# Reading an antibody interface with TorD

The starting design is an antibody Fv modelled against the chaperone protein TorD from Ferrimonas balearica, where it sits across target loops and neighbouring helices. All structures and binding effects here are computed, and none was measured in an experiment.

Target sequence: MDEQEIREEVALAERRATLYWWFASMLCRELDSDQLNTLCSESGRVLLDALAEEPSLAPGCQKLRRALAGVQVLATPQLELAADYATAFLGDHLGSAPPYASVYVEPGGMMFQHPHQQMVQWLQQWQLAVSFDGNEPADHFAIMLDLMGNLVLKGVDSPEAQSAQSALLAEMLPPMRRWVTQCQRQPGFYAALAELLLAFVSLDQTLIEGEFSLAQ

Starting design: VH: QVQLVQSGAEVKKPGSSVKVSCKASGYTFDDYDIHWVRQAPGQGLEWMGIISPFSGKKTYNQRFKGRVTITADESTSTAYMELSSLRSEDTAVYYCARDWARGPHFDYWGQGTLVTVSS VL: DIVMTQTPLSLSVTPGQPASISCRSSQSLLYRDGKTYLHWYLQKPGQSPQLLIYKVSNRFSGVPDRFSGSGSGTDFTLKISRVEAEDVGVYYCMQATHYPFTFGQGTKLEIK

Modelled complex:
């Protein structure tokens, strides 16, 4: 591999990791005013324009922009997003879609199932500290995305971290597809964010599979 | 509108098997789990097991261990329950029920299938 | 297996009067996620069971607000503030915190 090819691989890993961490930050709790202002600024517009250049991401980007525009004309945009977050992800009503893999993989839809146990093992293996106690599931999609970002960067120099990316995607994508479908019961900013996230992670899986095919 | 339509009533001899079908419509089949519950005449409800059509994963009530098989066919949106080595005490109405992910609570039920086991 | 005990097993109520059904489990139904998977069903004569209340106190869509559920741990109650003729049937509590899922014996509600 020549030096230009190595630089391009590192730059791609950095962009991938940045996107995984951006989605994790957007999903781990409702947006605060600083995050909302950044997303509505020129830098946010440039980010969404860049993502939308990929055809599979363009529909989610457009929906996210429409949701942002709709919120910005209201009296308290941040509070509207906080209400949307609570309606989409918090609570016991049939329209909510809790962002935990266990809910969408295991029969009965209970939390703290196999995906949680697998995530605890991976976080220990990769020596990553997350803030969780006995009642906080490690299989929250935001935590899984954060781990993926770390594995993407580590994968530049580590074949084990590169292989771990495929393993994490295999655990994350099936429940995420079900979760995104459930999010659409509550249309709004977070339903649009979830759709864009699924499109991004699905595209990244295809990239990783193409990379492995070329290496063989 | 969500519907679960079950196969018709059956009369069976002891030692035989029965397979009851449950055809789902009005929703995405893979998004929900299917349970089987039975009710002997004049008696209460008894949970038999669950299948997640998406994953194919299943859990059975151990009371029926080795006699019950629950399957799902995604292409036809149909779940099946087969009960083997039938006995007279297996005479019951058999229901399928859909659950919403996040703890099983059966929001929609099939109409029930009477299975009569007699010699 | 978790034993679910309903009381009373039979209840005769004058129309417009309240009714209360108790359900007690042999073990706590609280799950480690902080939620309690206790549900109530009504089986009207000749019909399939239908969901009334899920996770202790949440009314299912279309269920009249005269139905309410409460309780925690091992003790749960279904209340009907004003019984109507359409409320006749057998009421079941069910737990789904522990496999196998188990039902109470049922409470038959009749109008006097």
């Amino acid at each position: 591999m020549d030096e230009q090819e190595i630089r391009e691989e590192v730059a791609l890993a950095e962009r991938r990791a940045t996107l995984y961490w951006w989605f994790a930050s957007m999903l781990c709790r409702e947006l605060d005013s600083d995050q909302l202002n950044t997303l509505c600024s020129e830098s946010g517009r440039v980010l969404l324009d860049a993502l939308a250049e990929e055809p599979s991401l363009a529909p989610g980007c457009q929906k996210l922009r429409r949701a942002l525009a709709g919120v910005q004309v209201l009296a308290t945009p941040q509070l509207e997003l906080a209400a949307d977050y609570a309606t989409a992800f918090l609570g016991d009503h049939l329209g909510s879609a809790p962002p935990y893999a266990s809910v969408y993989v295991e029969p009965g839809g209970m939390m703290f199932q196999h995906p949680h146990q697998q995530m605890v093992q991976w976080l220990q293996q990769w020596q990553l500290a997350v803030s969780f106690d006995g009642n906080e599931p490690a299989d929250h999609f935001a935590i899984m995305l954060d781990l993926m970002g770390n594995l993407v960067l580590k994968g530049v120099d580590s074949p084990e971290a590169q292989s771990a990316q495929s393993a994490l995607l295999a655990e994350m994508l099936p429940p995420m597809r079900r979760w995104v479908t459930q999010c659409q019961r509550q249309p709004g900013f977070y339903a649009a964010l979830a759709e864009l996230l699924l499109a991004f992670v699905s595209l990244d899986q295809t990239l990783i599979e193409g990379e492995f095919s070329l290496a063989q | 509108q969500v519907q679960l339509v079950q196969s018709g009533a059956e009369v069976k001899k002891p030692g035989s098997s029965v397979k009851v079908s449950c055809k789902a419509s009005g929703y995405t089949f893979d998004d929900y789990d299917i349970h089987w519950v039975r009710q002997a005449p004049g008696q209460g409800l008894e949970w038999m097991g669950i299948i997640s059509p998406f994953s194919g994963k299943k859990t059975y009530n151990q009371r029926f261990k080795g006699r019950v098989t629950i399957t799902a066919d995604e292409s036809t949106s149909t779940a099946y329950m087969e009960l083997s080595s039938l006995r007279s005490e297996d005479t019951a109405v058999y229901y399928c029920a859909r659950d919403w992910a996040r703890g099983p609570h059966f929001d929609y039920w099939g109409q029930g299938t009477l299975v009569t086991v007699s010699s | 297996d978790i034993v679910m005990t309903q009381t009373p097993l039979s209840l005769s109520v004058t129309p417009g009067q309240p009714a209360s059904i108790s359900c007690r489990s042999s073990q706590s139904l609280l799950y480690r996620d902080g939620k309690t998977y206790l549900h109530w069903y009504l089986q009207k004569p000749g019909q399939s069971p239908q969901l009334l209340i899920y996770k202790v106190s949440n009314r299912f869509s279309g269920v009249p607000d005269r139905f309410s559920g409460s309780g925690s741990g091992t003790d749960f109650t279904l209340k009907i503030s004003r019984v109507e003729a359409e409320d006749v049937g057998v009421y079941y509590c069910m737990q789904a915190t522990h496999y196998p899922f188990t039902f109470g014996q049922g409470t038959k509600l009749e109008i006097k």

Binder residues carry H: for the heavy chain or L: for the light chain, and target residues have no prefix. Numbering is sequential along each chain and follows no antibody scheme.

CDR-H2 lies against E106, P107, P174 and R178, while CDR-H3 reaches L94, V103 and Q182. The light chain covers M110 through Q113 and forms salt bridges with D92. Each variant is made from the reference, the best design so far, and compared with it.

## CDR-H3 beside V103 and G109

What does H:A101S do?

Prediction: H:A101S scores about level with the reference and is not kept. Alanine only grazes V103 and G109, and serine adds equally faint contact with G108 and Q182. Elsewhere, new interactions form with R178 and R185 while H:R102 loses its hydrogen bond to the H93 backbone, with no clear net benefit.

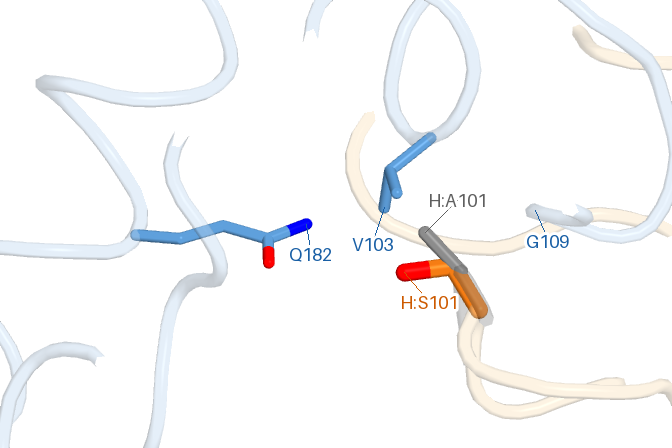
H:A101S is shown with the old side chain in gray, the new one in orange, and target residues V103, G109 and Q182 in blue. The close-ups each come from a single predicted structure, whose polar contacts are dashed; some don't hold up in repeat predictions, and the text doesn't count them.

How does H:A101W fare?

Prediction: H:A101W scores far below the reference. The binder can no longer be placed reliably, so its contacts cannot be read. The bulky indole ring may need more room than alanine occupies beside V103 and G109.

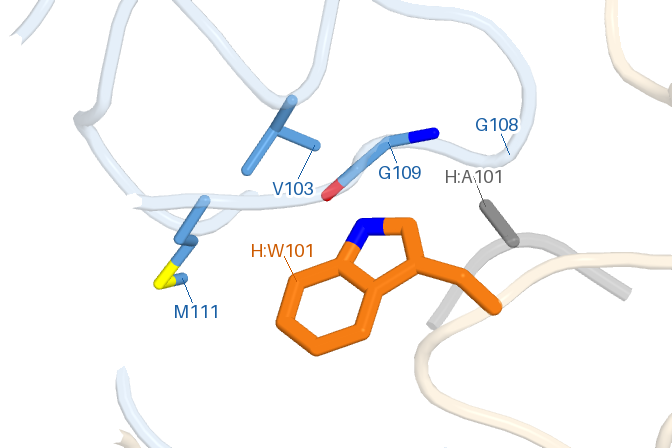
H:A101W is shown with V103, G108, G109 and M111, with the old binder laid onto the new pose.

What follows from H:A101G?

Prediction: H:A101G is predicted to improve binding slightly, and this variant becomes the reference. Glycine skims V103 and G109 as alanine does, along with G108. H:R102 gains a hydrogen bond to Q182 but loses one to the H93 backbone, and H:Y32 is unedited while L:Y99 loses its bond to the P107 backbone. Removing the methyl group may let the loop settle a little differently.

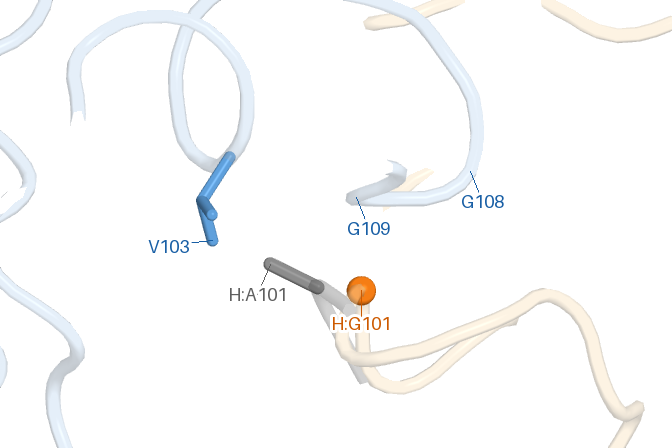
H:A101G is shown with V103, G108 and G109.

## CDR-H2 between P174 and P107

What is the effect of H:F54Y?

Prediction: H:F54Y leaves predicted binding about unchanged and is set aside. Phenylalanine rests against P174 and R178. Tyrosine keeps the R178 contact and hydrogen-bonds to the P174 backbone. That bond may only repay the cost of taking the hydroxyl out of water.

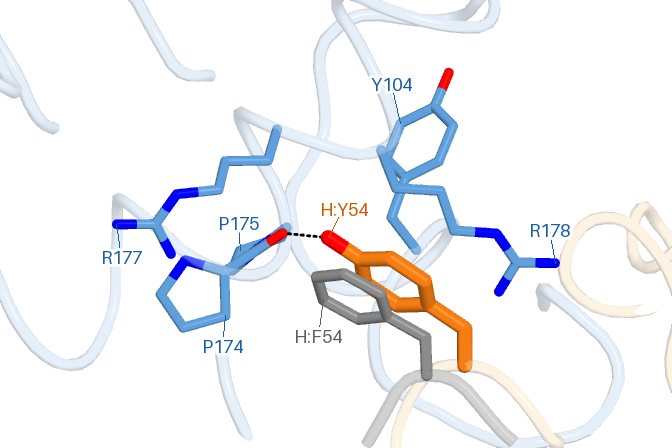
H:F54Y is shown with Y104, P174, P175, R177 and R178.

How does H:F54Y/H:T59Y compare?

Prediction: H:F54Y/H:T59Y is expected to be a stronger binder, and both edits are carried forward. H:Y54 again bonds to the P174 backbone. Where H:T59 hardly reaches P107, H:Y59 lies against it and hydrogen-bonds to E106, and H:S52 also gains contact with P107. Aromatic rings often pair well with proline. Since H:F54Y alone is neutral, the gain probably comes from H:T59Y or from the two working together.

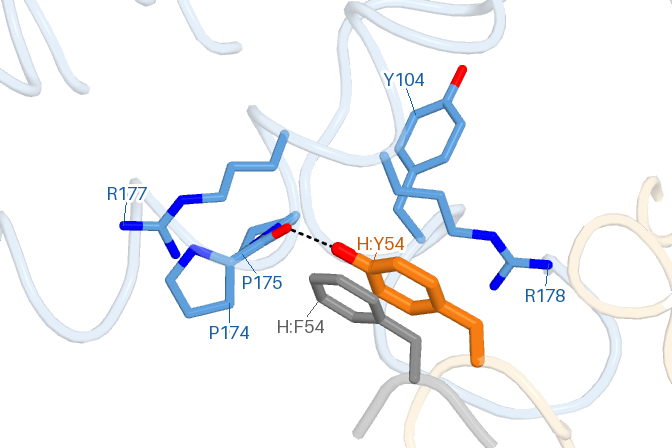
The H:F54Y edit of this pair is shown with Y104, P174, P175, R177 and R178.

## Both chains along the loop from E106 to F112

What happens with H:D33Q/H:Y59T?

Prediction: H:D33Q/H:Y59T is predicted to impair binding greatly, and no dependable pose emerges. In the reference, H:D33 hydrogen-bonds to the G108 backbone while H:Y59 holds E106 and P107. Disturbing two holds on one loop may explain the drop, but neither edit's share is isolated.

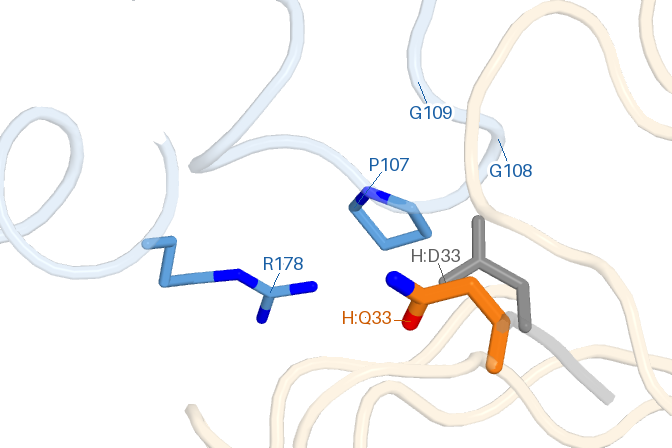
The H:D33Q edit of this pair is shown with P107, G108, G109 and R178.

What does L:D33Y do?

Prediction: L:D33Y scores far below the reference. The aspartate sits against F112, where an aromatic partner might seem attractive, yet the variant's placement is uncertain. The ring may be too large, or CDR-L1 may rely on aspartate for its shape.

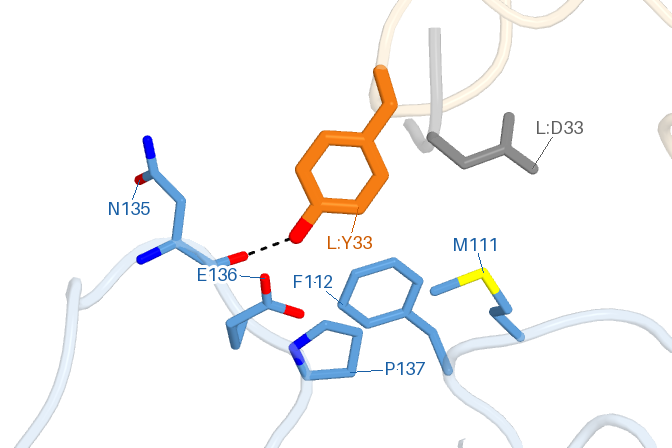
L:D33Y is shown with M111, F112, N135, E136 and P137, with the old binder laid onto the new pose.

How does H:I50D/H:Y59T fare?

Prediction: H:I50D/H:Y59T is expected to be a much weaker binder, with no trustworthy pose. Both replaced side chains press against P107 in the reference. Putting a charge beside this nonpolar ring while removing its aromatic partner is plausibly costly, though the two effects cannot be separated.

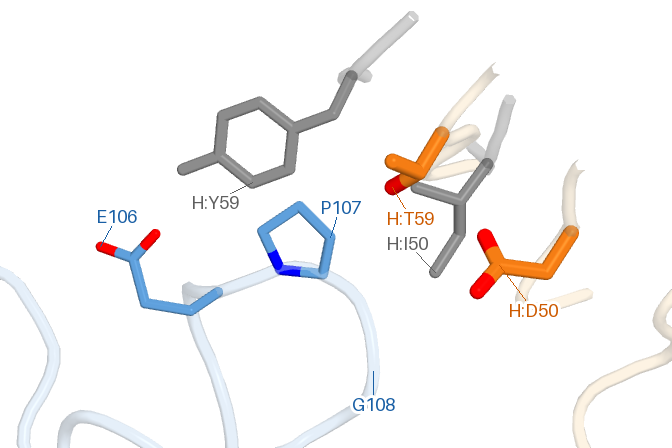
H:I50D/H:Y59T is shown with E106, P107 and G108.

## CDR-H2 facing V105 and E106

What is the effect of H:K57H?

Prediction: H:K57H scores far below the reference and leaves the binding arrangement unresolved. Lysine forms a salt bridge with E106 and lies along P107. Histidine is shorter and mostly neutral, so it probably cannot maintain that charge pair.

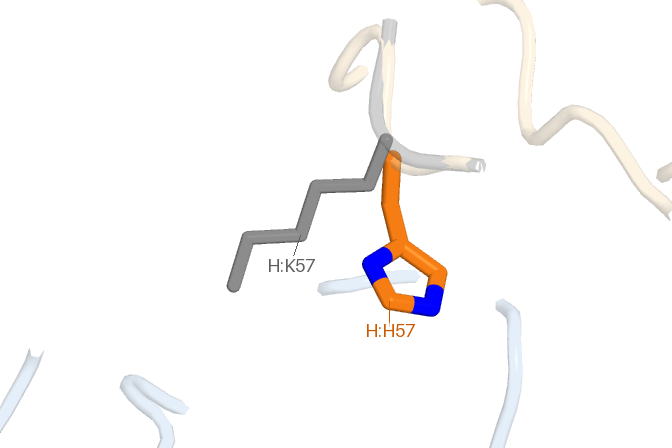
H:K57H is shown with the old binder laid onto the new pose and no target residue within drawing range.

What follows from H:K57R?

Prediction: H:K57R is predicted to improve binding and joins the reference. Arginine keeps lysine's salt bridge with E106 and its contact with P107, and also reaches H114. Elsewhere, H:Y54 and H:S55 gain contact with V105, and H:D31 forms a salt bridge with R178, although H:R102 leaves P98. The broad guanidinium group seems to preserve the charge pair while covering more of the target.

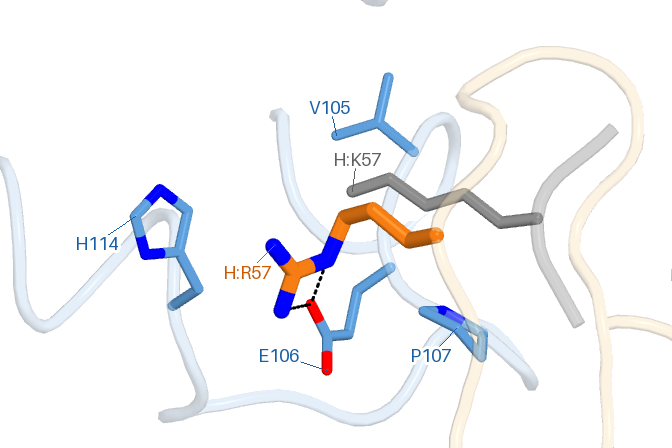
H:K57R is shown with V105, E106, P107 and H114.

How does H:R57T compare?

Prediction: H:R57T is expected to be a far weaker binder, and its pose is too uncertain to interpret. Threonine lacks the charge and length that arginine brings to E106, P107 and H114. Together with histidine, it suggests that this position needs a long, positive side chain.

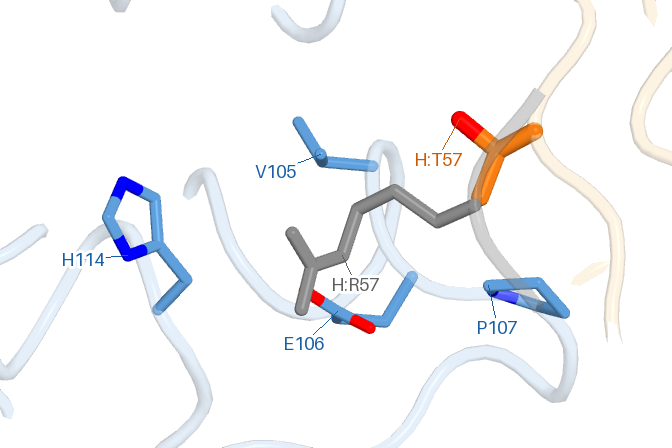
H:R57T is shown with V105, E106, P107 and H114.

What happens with H:S55E?

Prediction: H:S55E is predicted to impair binding severely. Serine nestles against V105 and hydrogen-bonds to its backbone, whereas the glutamate variant has no reliable placement. Glutamate may be too long for that fit, and its charge may be unwelcome near E106.

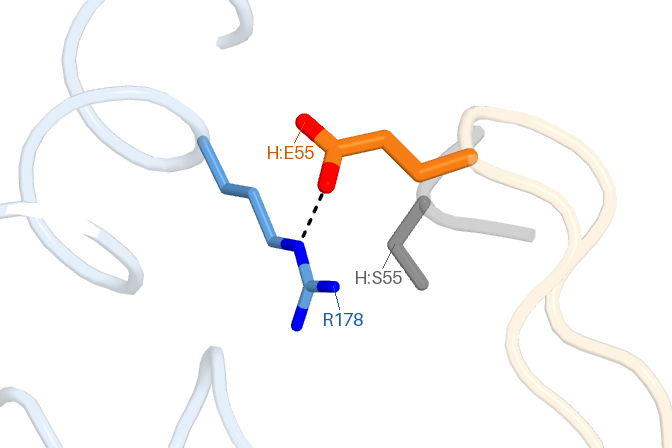
H:S55E is shown with R178, with the old binder laid onto the new pose.

## CDR-L1 over M110 and M111

What does L:Y31W do?

Prediction: L:Y31W scores far below the reference, without a convincing pose. Tyrosine rests on M110 and M111 and hydrogen-bonds to Q113 and the M111 backbone. Tryptophan is also aromatic, but it is larger and lacks the hydroxyl, so it probably cannot reproduce this arrangement.

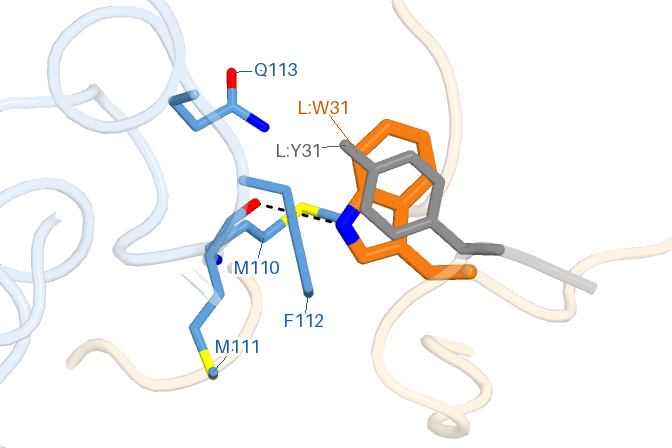
L:Y31W is shown with M110, M111, F112 and Q113.

## CDR-H3 between L94 and Q182

How does H:R102S fare?

Prediction: H:R102S is expected to be a weaker binder. Arginine contacts L94 and V103 and hydrogen-bonds to Q182 and the S96 backbone, while serine merely brushes D92 and G108. The salt bridges from H:D31 to R178 and from L:K55 to D92 also disappear. Arginine's reach appears to outweigh any repulsion from nearby R185.

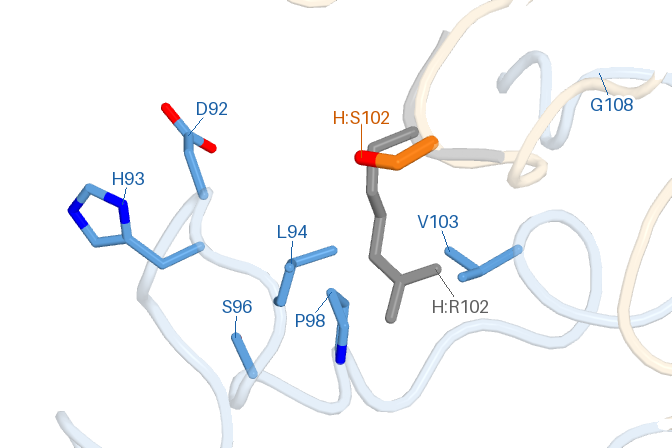
H:R102S is shown with D92, H93, L94, S96, P98, V103 and G108.

What is the effect of H:G101L?

Prediction: H:G101L scores below the reference. Like glycine, leucine makes only glancing contact with V103, G108 and G109, and it adds similarly light contact with R178 and Q182. H:R102 loses its L94 packing and Q182 hydrogen bond while gaining bonds to H93, L94 and S96. The added bulk may shift this neighbour without finding a snug fit of its own.

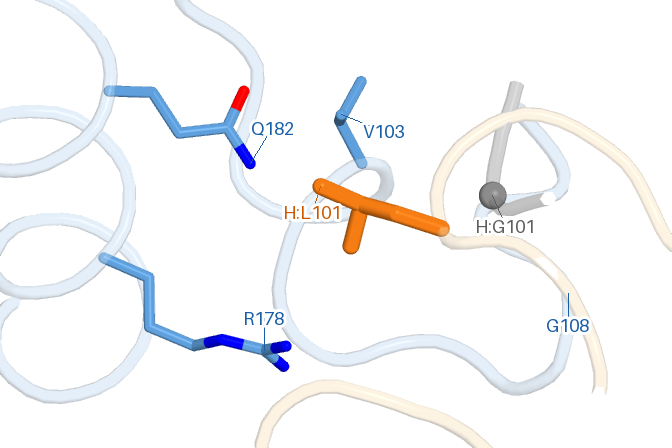
H:G101L is shown with V103, G108, R178 and Q182.

## The interface as a whole

The best design carries H:F54Y/H:K57R/H:T59Y/H:A101G. It scores far above the starting design, and its interface is predicted with moderate confidence.

Final design: VH: QVQLVQSGAEVKKPGSSVKVSCKASGYTFDDYDIHWVRQAPGQGLEWMGIISPYSGRKYYNQRFKGRVTITADESTSTAYMELSSLRSEDTAVYYCARDWGRGPHFDYWGQGTLVTVSS VL: DIVMTQTPLSLSVTPGQPASISCRSSQSLLYRDGKTYLHWYLQKPGQSPQLLIYKVSNRFSGVPDRFSGSGSGTDFTLKISRVEAEDVGVYYCMQATHYPFTFGQGTKLEIK

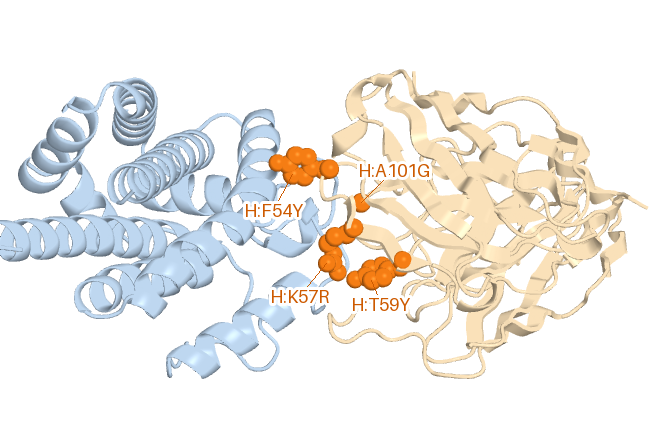
The final complex is shown with the target in pale blue, the binder in pale orange, and the side chains that differ from the start as orange spheres.

The predictions favor a binder that holds the stretch from V105 to H114 with both chains. Around E106 and P107, they favor a long, positive side chain at H:57, preferably arginine, and tyrosine at H:59, tested alongside tyrosine at H:54. Small, polar H:S55 suits V105, while L:Y31 and L:D33 suit M110 through Q113. In CDR-H3, they favor a tiny residue at H:101, with glycine slightly ahead, beside an arginine at H:102 that spans from L94 to Q182.

They disfavor bulk at H:101, shorter uncharged side chains at H:57 or H:102, glutamate at H:55, tryptophan at L:31 and tyrosine at L:33. Keeping H:D33 by G108 and nonpolar H:I50 on P107 also looks prudent, although each is replaced only together with H:Y59.